A binder for this site had to cover greasy side chains while accommodating the charged groups and loop backbone around them, on a surface made partly of helices and partly of loops. The target was a YCII-related domain-containing protein from Rhodobacterales, possibly just one domain of it. All structures and binding effects described here were computed, and none was measured.

Target sequence: MPVANVVMFEFETSADLENWAEWYKRDGPFPNNEISLFVKTGETSAFGIASYPTEEDRVSGGKLRDALVKGDVPFKIKEIIPFGGPVLVEFIDGVLFPKRVK

Starting minibinder, 87 residues: SIEERAIEALRYVILDLLRGLDERFRAVKRGEITAEQAVREFEEVIAELRRRLEELVKLVPPGTAEKFRESFDTISEVGLELLRRAS

Predicted complex (target, then binder):
């Protein structure tokens, strides 16, 4: 069963949010990530969803994110609020995503 | 300033470490190298970038230096674990 990190971001400025998105487009996602969305929800707010095939991969992805943020990255973040849990349903282009069987 | 330039360079050290991990992880998944080879290559990346990091942190405040070291160490440790099990 796939599992996801669901992350609420608050950035210092809209430029910081855009810089994160541009970096993630170029150099993301983290290893073993299967589906990733980074959704702008406000001028400086965003919502990220990253799914992984195992809990171990989800934990690793979260650790890499947290370590990156700790290193004074060029995208100033005011707050990160992460959640984790199983992905109960995935549709891709209106079709139930079948490749998640373990 | 010298400090500002050092911080910018440290940011690139962290980003280069992540890129080195991603490149090797993808190479294993594509069957281009083995997990064992990827670990050896990433250990070399870590060693080279560690040398750069340690030179640069001398030019920044101690609290800043510690944050970059912690980031580097965590990415290295998690990265090696990911590569070891990437087969």
């Amino acid at each position: 069963m796939p599992v996801a990190n669901v992350v609420m971001f608050e950035f210092e400025t809209s430029a910081d949010l855009e810089n994160w998105a541009e970096w993630y487009k170029r150099d993301g996602p983290f290893p073993n990530n299967e589906i990733s969305l980074f959704v702008k929800t406000g001028e400086t707010s965003a919502f990220g969803i990253a799914s992984y095939p195992t809990e171990e991969d989800r934990v690793s992805g979260g650790k890499l994110r947290d370590a990156l943020v700790k290193g004074d990255v060029p995208f100033k973040i005011k707050e990160i609020i992460p959640f984790g849990g199983p992905v109960l349903v995935e549709f891709i282009d209106g079709v139930l995503f079948p490749k998640r069987v373990k | 300033s010298i400090e500002e330039r050092a911080i910018e360079a440290l940011r690139y050290v962290i980003l280069d470490l992540l890129r080195g991990l991603d490149e090797r992880f993808r190479a294993v998944k594509r069957g281009e190298i083995t997990a064992e080879q990827a670990v050896r290559e990433f250990e070399e990346v870590i060693a080279e970038l560690r040398r750069r990091l340690e030179e640069l942190v001398k030019l920044v405040p101690p609290g800043t230096a510690e944050k970059f070291r912690e980031s580097f160490d965590t990415i290295s440790e998690v990265g090696l674990e990911l590569l070891r099990r990437a087969s």

Each mutant was made from the baseline, the best design up to that point, and compared with it. The first baseline was the starting design, which could not be placed reliably on the target.

## Mutant 1: K67R

Binder K67, in helix 3, had no known partner. With arginine there, computed binding held about level, and the swap was dropped. The new side chain only grazed target K70, and exchanging one positive residue for another probably offered little.

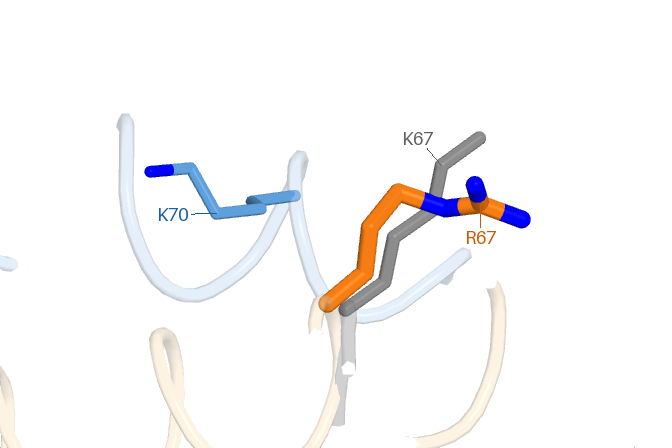
K67R near target K70, with the old side chain in gray, the new one in orange and the target in blue. Throughout, dashed lines are the polar contacts of just the one model drawn; the text follows the consensus of the predictions, so the two can differ.

## Mutant 2: I7L+I75L+L82A

These swaps altered binder I7 in helix 1 and I75 and L82 in helix 3, none with assignable contacts. Computed binding went down. The mutant also lacked a dependable placement, leaving no contacts to explain the decline.

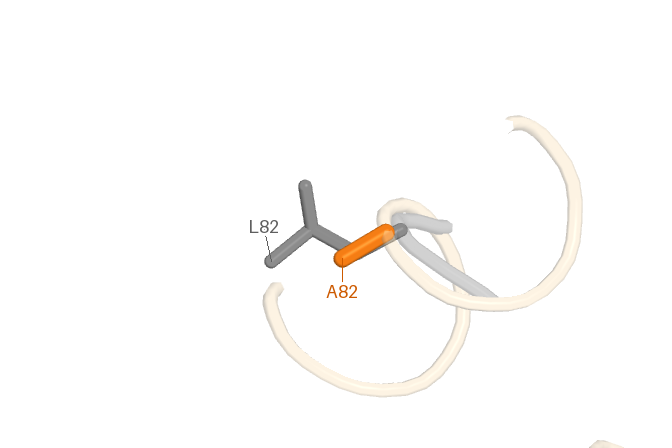
L82A, with the old binder laid onto the new pose and no target residue near enough to draw.

## Mutant 3: R19V

Binder R19 in helix 1, likewise without a defined partner, became valine, and computed binding fell. The complex remained uncertain. Valine's poor fit to helices was one possible cause.

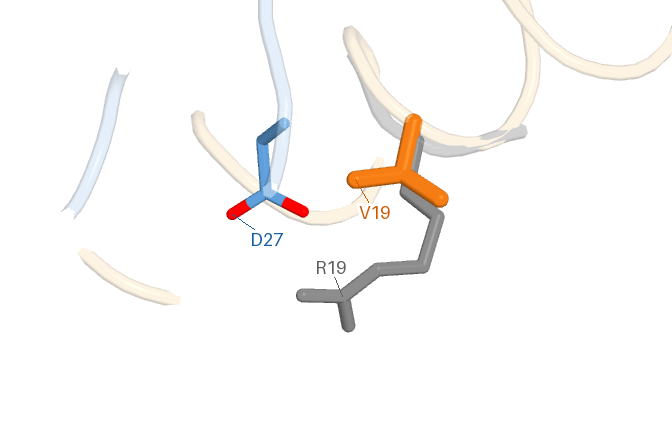
R19V beside target D27.

## Mutant 4: L18F

Phenylalanine replaced binder L18, another helix 1 residue with no established contacts. Computed binding went up sharply, making this the baseline. F18 lay against target W23, F30 and L68. Its broad ring probably filled this hydrophobic patch better than leucine, giving the binder an anchor and a defined orientation.

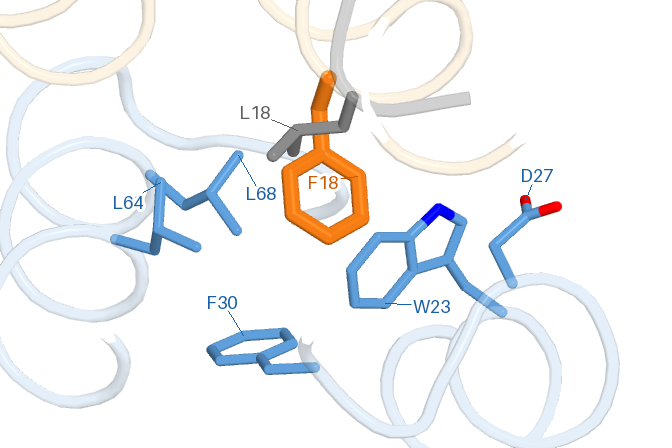
L18F among target W23, F30, L64 and L68.

## Mutant 5: R26T

Binder R26 in helix 1, which hydrogen-bonded to the backbone of target G28, became threonine. Computed binding hardly moved, and the baseline stood. T26 found no lasting partner, while contacts elsewhere came and went. The G28 bond was apparently dispensable, as exposed hydrogen bonds often are when water can replace them.

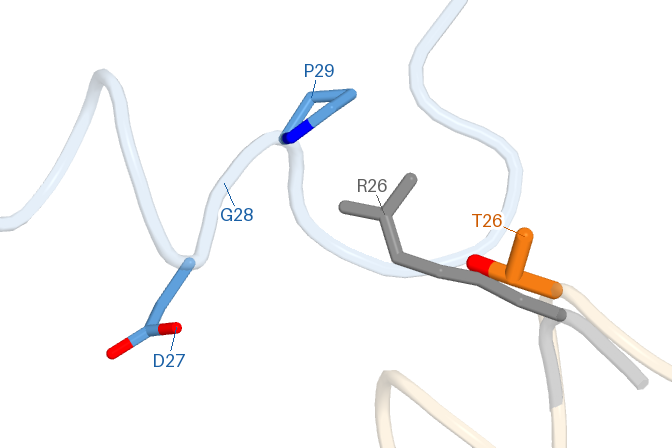
R26T beside target D27, G28 and P29.

## Mutant 6: L21F+I75N+R85V

Binder L21 in helix 1 touched target L64. In helix 3, I75 touched target L64 and A67, and R85 formed salt bridges with target E56 and D57. Swapping all three sent computed binding steeply down. No reliable placement survived. Putting polar asparagine against a greasy surface and removing the salt bridges were both plausible causes, but the swaps' effects could not be separated.

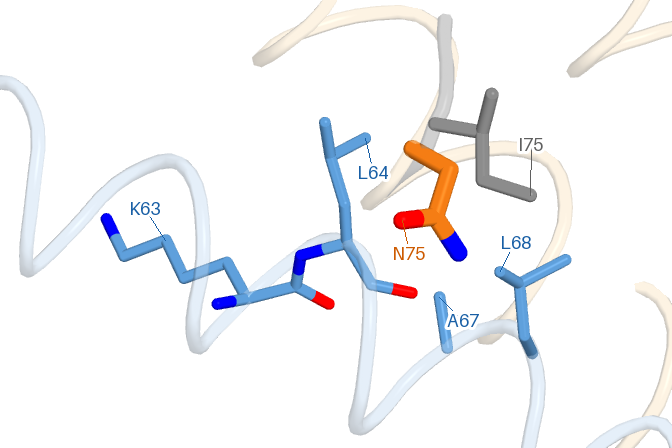
I75N, with the mutant laid onto the earlier pose, near target K63, L64, A67 and L68.

## Mutant 7: F25W

Binder F25 in helix 1 rested on target P31 and N32. Tryptophan in its place brought a large drop in computed binding. W25 touched the same residues, so the contacts did not explain the loss, though the larger ring may have fitted awkwardly against the loop.

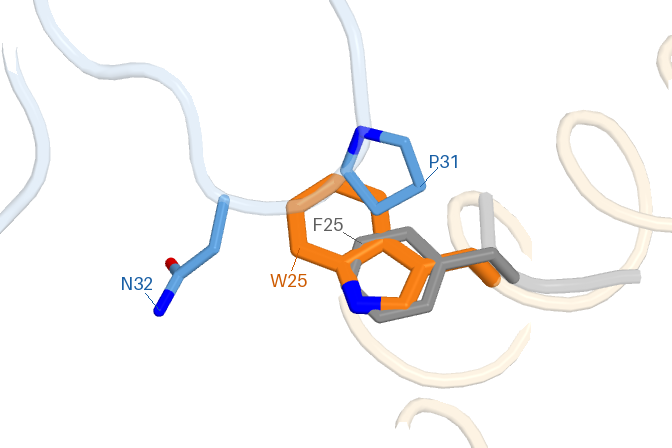
F25W against target P31 and N32.

## Mutant 8: R26Y+T74W+R85H

Binder R26 bonded to target G28, T74 in helix 3 touched target K63 and A67, and R85 paired with target E56 and D57. With the three swaps, computed binding went down. Y26 met target P29 and P31 and hydrogen-bonded to the backbone of F30 and N32, while W74 reached target D66, A67 and K70. H85 had no stable partner. Losing the salt bridges may have outweighed the added contacts, although no swap was tested alone.

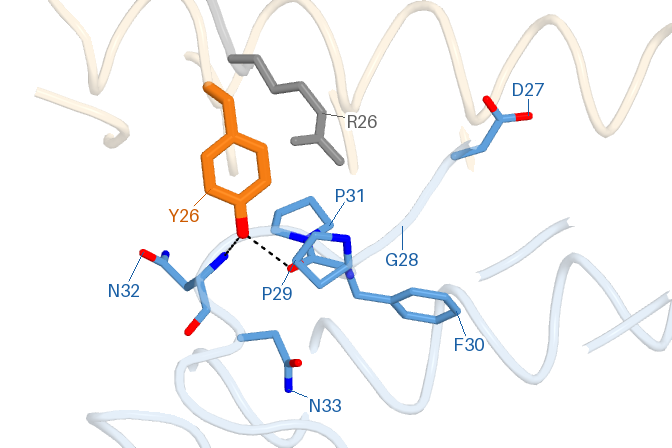
R26Y along the target stretch from D27 to N33.

## Mutant 9: L21F+F68I+R85E

Before these swaps, binder L21 touched target L64, F68 in helix 3 touched target G71, and R85 bridged to target E56 and D57. Computed binding fell far below the baseline. F21 now met target P31, I68 lost steady contact, and E85 put a negative charge beside target E56. Turning attraction into repulsion was a likely contributor, though the other swaps could have shared the blame.

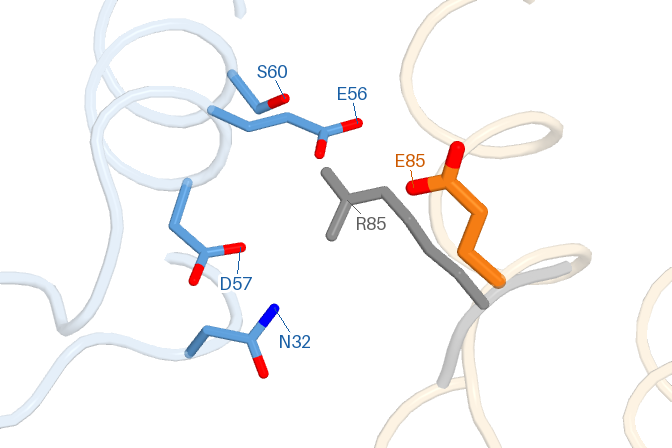
R85E near target N32, E56, D57 and S60.

## Mutant 10: D22K

Binder D22 in helix 1 sat near target D27, another acid. Lysine there raised computed binding, and the swap joined L18F in the baseline. K22 hydrogen-bonded to the backbone of target P29 and leaned on P31. No salt bridge appeared, so the benefit probably came from relieving repulsion and reaching the loop with a long hydrogen-bond donor.

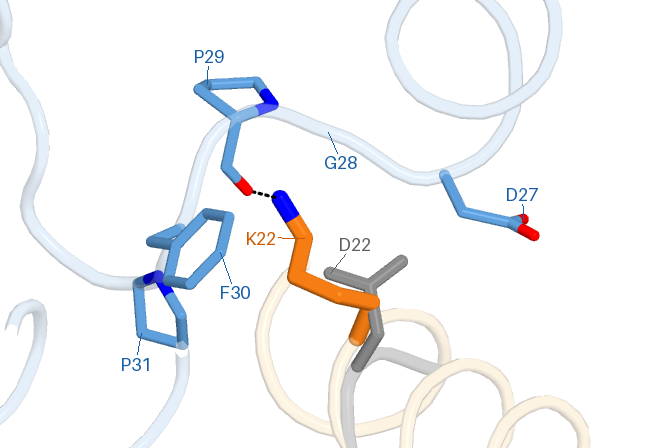
D22K beside target D27, P29 and P31.

## Mutant 11: F25N+F68I+L82I

Binder F25 lay on target P31 and N32, F68 on target G71, and L82 on target P31 and S60. Computed binding went up with these swaps, and all three were carried forward. N25 still touched target P31 and now hydrogen-bonded to N32, I68 only brushed target G71, and I82 kept leucine's partners. A small polar residue at binder position 25 may have suited the loop, but the gain belonged to the set.

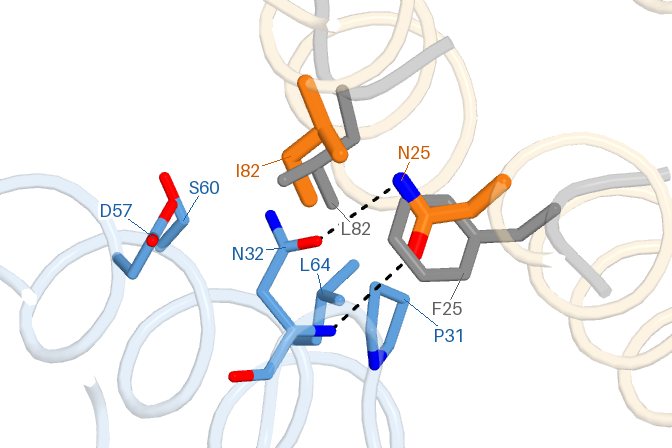
L82I and F25N near target P31, N32 and S60.

## Mutant 12: V78A

Binder V78 in helix 3 nestled against target S60, K63 and L64. Trimming it to alanine lowered computed binding. A78 scarcely reached target K63 and L64, and a new salt bridge from binder E81 to target K63 apparently could not repay the lost packing.

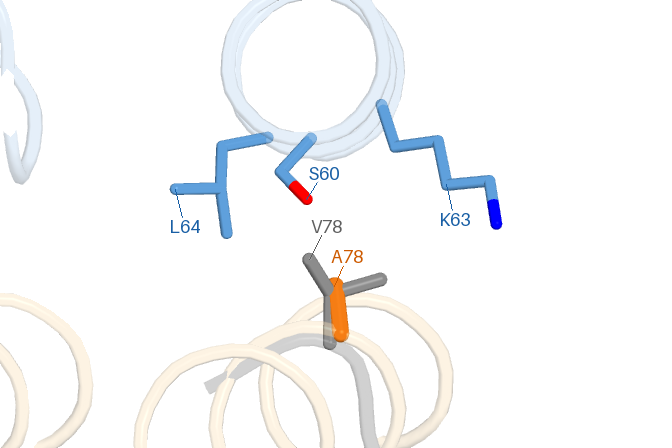
V78A facing target S60, K63 and L64.

## Mutant 13: R11L

Leucine replaced binder R11 in helix 1, which touched target V73. Computed binding declined. L11 contacted both target V73 and P74, so lost packing was no explanation. Arginine's charge or hydrogen-bonding capacity may have suited this loop better.

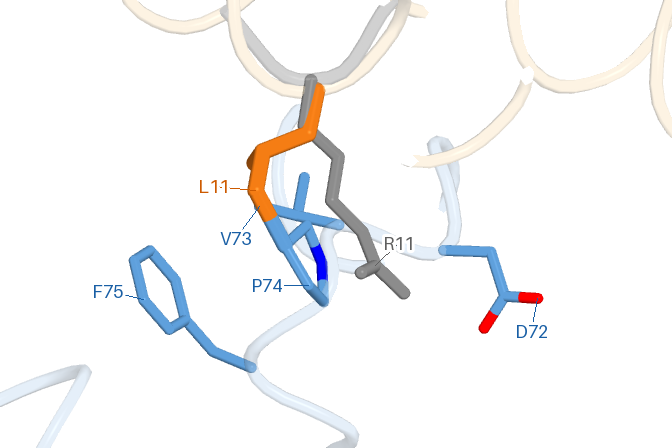
R11L beside target D72, V73, P74 and F75.

## Mutant 14: R19N+R26K+T74D

Binder R19 formed a salt bridge with target D27, R26 by now had no regular partner, and T74 touched target A67. Together the swaps moved computed binding up and entered the baseline. D74 formed a salt bridge with target K70, N19 barely met target D27, and K26 stayed free. Binder R11 and I14 also settled onto target P74, with R11 bonding to its backbone. The new charge pair and loop contacts plausibly outweighed the lost bridge, though no single swap could be credited.

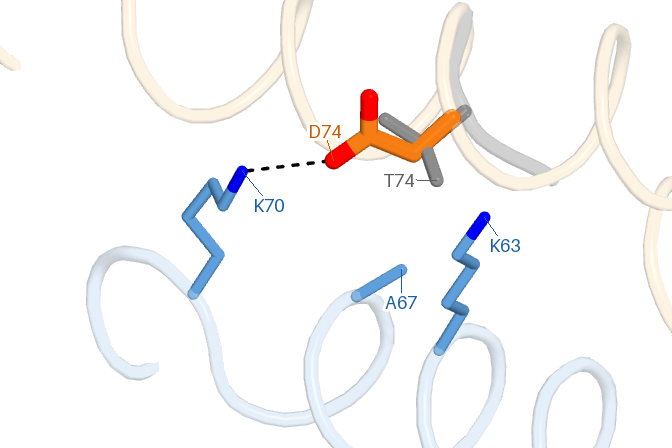
T74D near target K63, A67 and K70.

## Mutant 15: I14W

Binder I14 in helix 1, resting on target P74, became tryptophan. Computed binding plunged. W14 only skimmed target L68 and V73, and neighboring binder L15 lost target W23, P74 and F75. The bulky ring probably disrupted the fit between helix 1 and this loop.

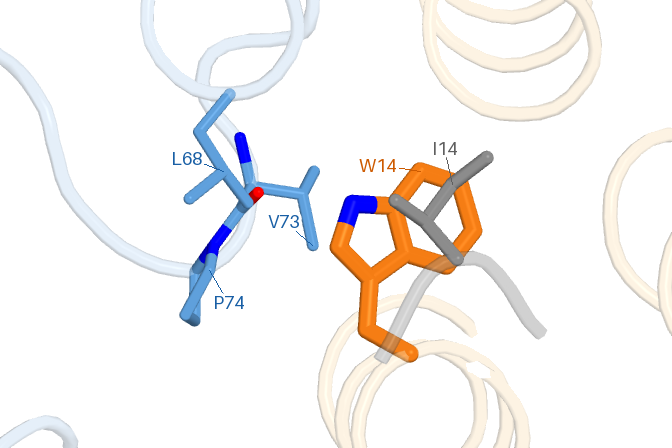
I14W near target L68, V73 and P74.

## Mutant 16: K22S+N25F+I82E

Binder K22 now hydrogen-bonded to the backbone of target D27 and G28, N25 bonded to target N32, and I82 touched target P31 and S60. Replacing all three drove computed binding a long way down. S22 kept only the D27 bond, and F25 traded its hydrogen bond for packing. E82 bonded to target N32 and S60 but approached negatively charged D57. That repulsion and a looser hold on the loop may both have mattered.

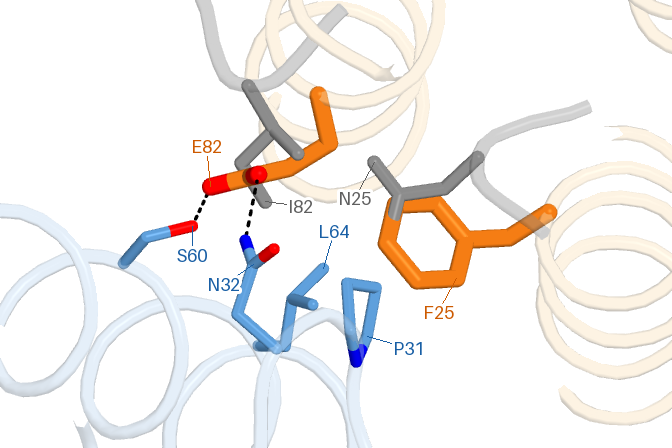
I82E and N25F near target P31, N32, S60 and L64.

## Mutant 17: F18L+K22N+K26R

Binder F18 contacted target W23, F30, P31, L64 and L68, K22 engaged target D27 through P29, and K26 had no steady partner. Computed binding went down in this mutant. L18 retained only target W23 and L68, while N22 and R26 both made backbone hydrogen bonds to the target. A smaller anchor was the likeliest cause, given the earlier effect of L18F alone, though the other swaps may have contributed.

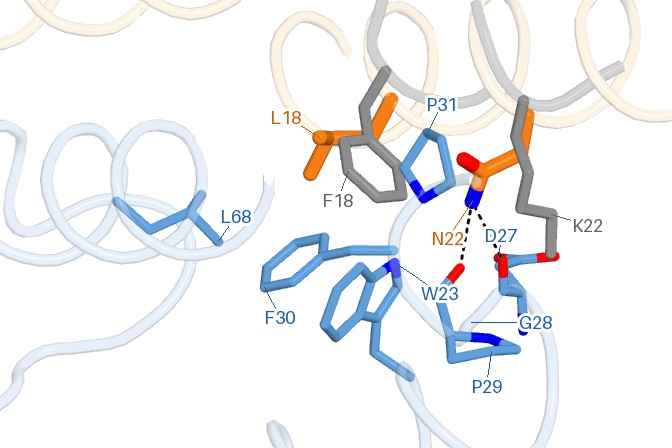
F18L and K22N near target W23, D27, P29, F30, P31 and L68.

## Mutant 18: E70K

Binder E70 in helix 3 lightly touched target K70, which happened to share its number. Reversing the binder's charge there reduced computed binding. The new lysine lay against the target's lysine, probably replacing a weak attraction with repulsion.

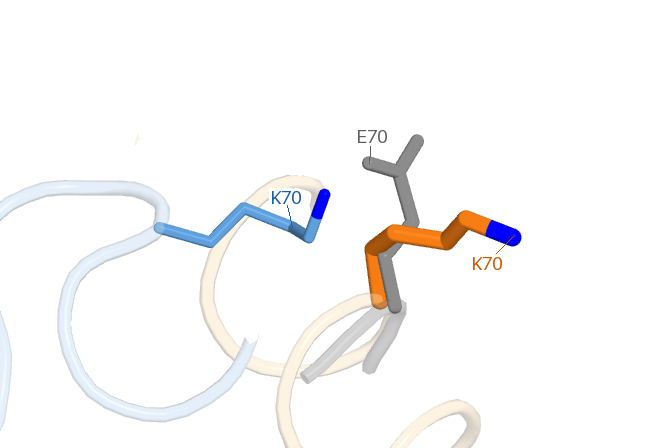
Binder swap E70K beside target K70.

## Mutant 19: K22L

Leucine replaced binder K22, which touched target D27 and P29 and bonded to the backbone of D27 and G28. Computed binding dropped. L22 touched target D27 and P31, but its side chain could donate no hydrogen bonds. Since leucine also avoided aspartate's repulsion, lysine seemed to offer more than just the removal of an acid.

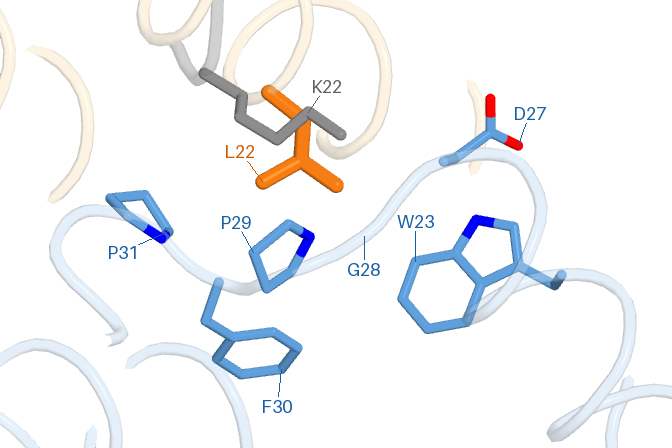
K22L beside target W23 and the stretch from D27 to P31.

## What the predictions favored

The best design was mutant 14, with computed binding far above the start and a confidently predicted interface. It carried L18F+R19N+D22K+F25N+R26K+F68I+T74D+L82I.

Final sequence: SIEERAIEALRYVILDLFNGLKERNKAVKRGEITAEQAVREFEEVIAELRRRLEELVKLVPPGTAEKIRESFDDISEVGLEILRRAS

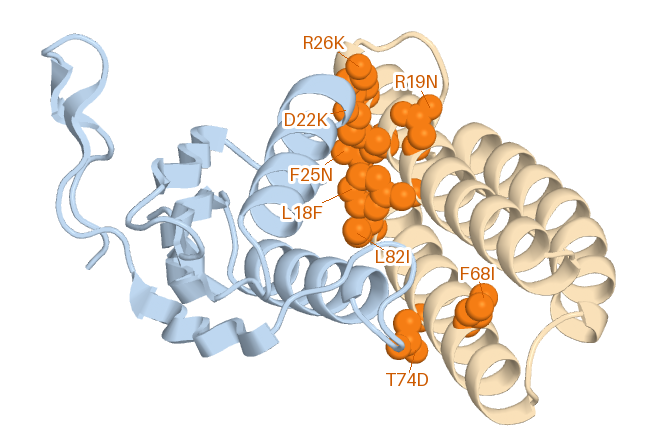
The whole final complex, with the target in pale blue, the binder in pale orange and side chains that differ from the start as orange spheres.

The predictions favored a hydrophobic center built around phenylalanine at binder position 18, facing target W23, F30, P31, L64 and L68. Medium-sized aliphatic residues surrounded it: binder I14, L15 and L21 on helix 1, and I75, V78 and I82 on helix 3. Size mattered in both directions, since tryptophan at 14 and alanine at 78 each lowered computed binding.

Around that center, they favored polar side chains matched to their neighbors. Binder K22 and R11 donated hydrogen bonds to the target backbone, and single swaps supported both residues. Binder N25 bonded to target N32, D74 paired with target K70, and R85 met target E56 and D57, although support for these three came from combined swaps.

The predictions argued against tryptophan at binder positions 14 or 25, leucine at 11 or 22, and shrinking the packing residues at 18 or 78. They also disfavored like charges across the interface: an acid at binder position 22, lysine at 70 and, less certainly, acids at 82 or 85.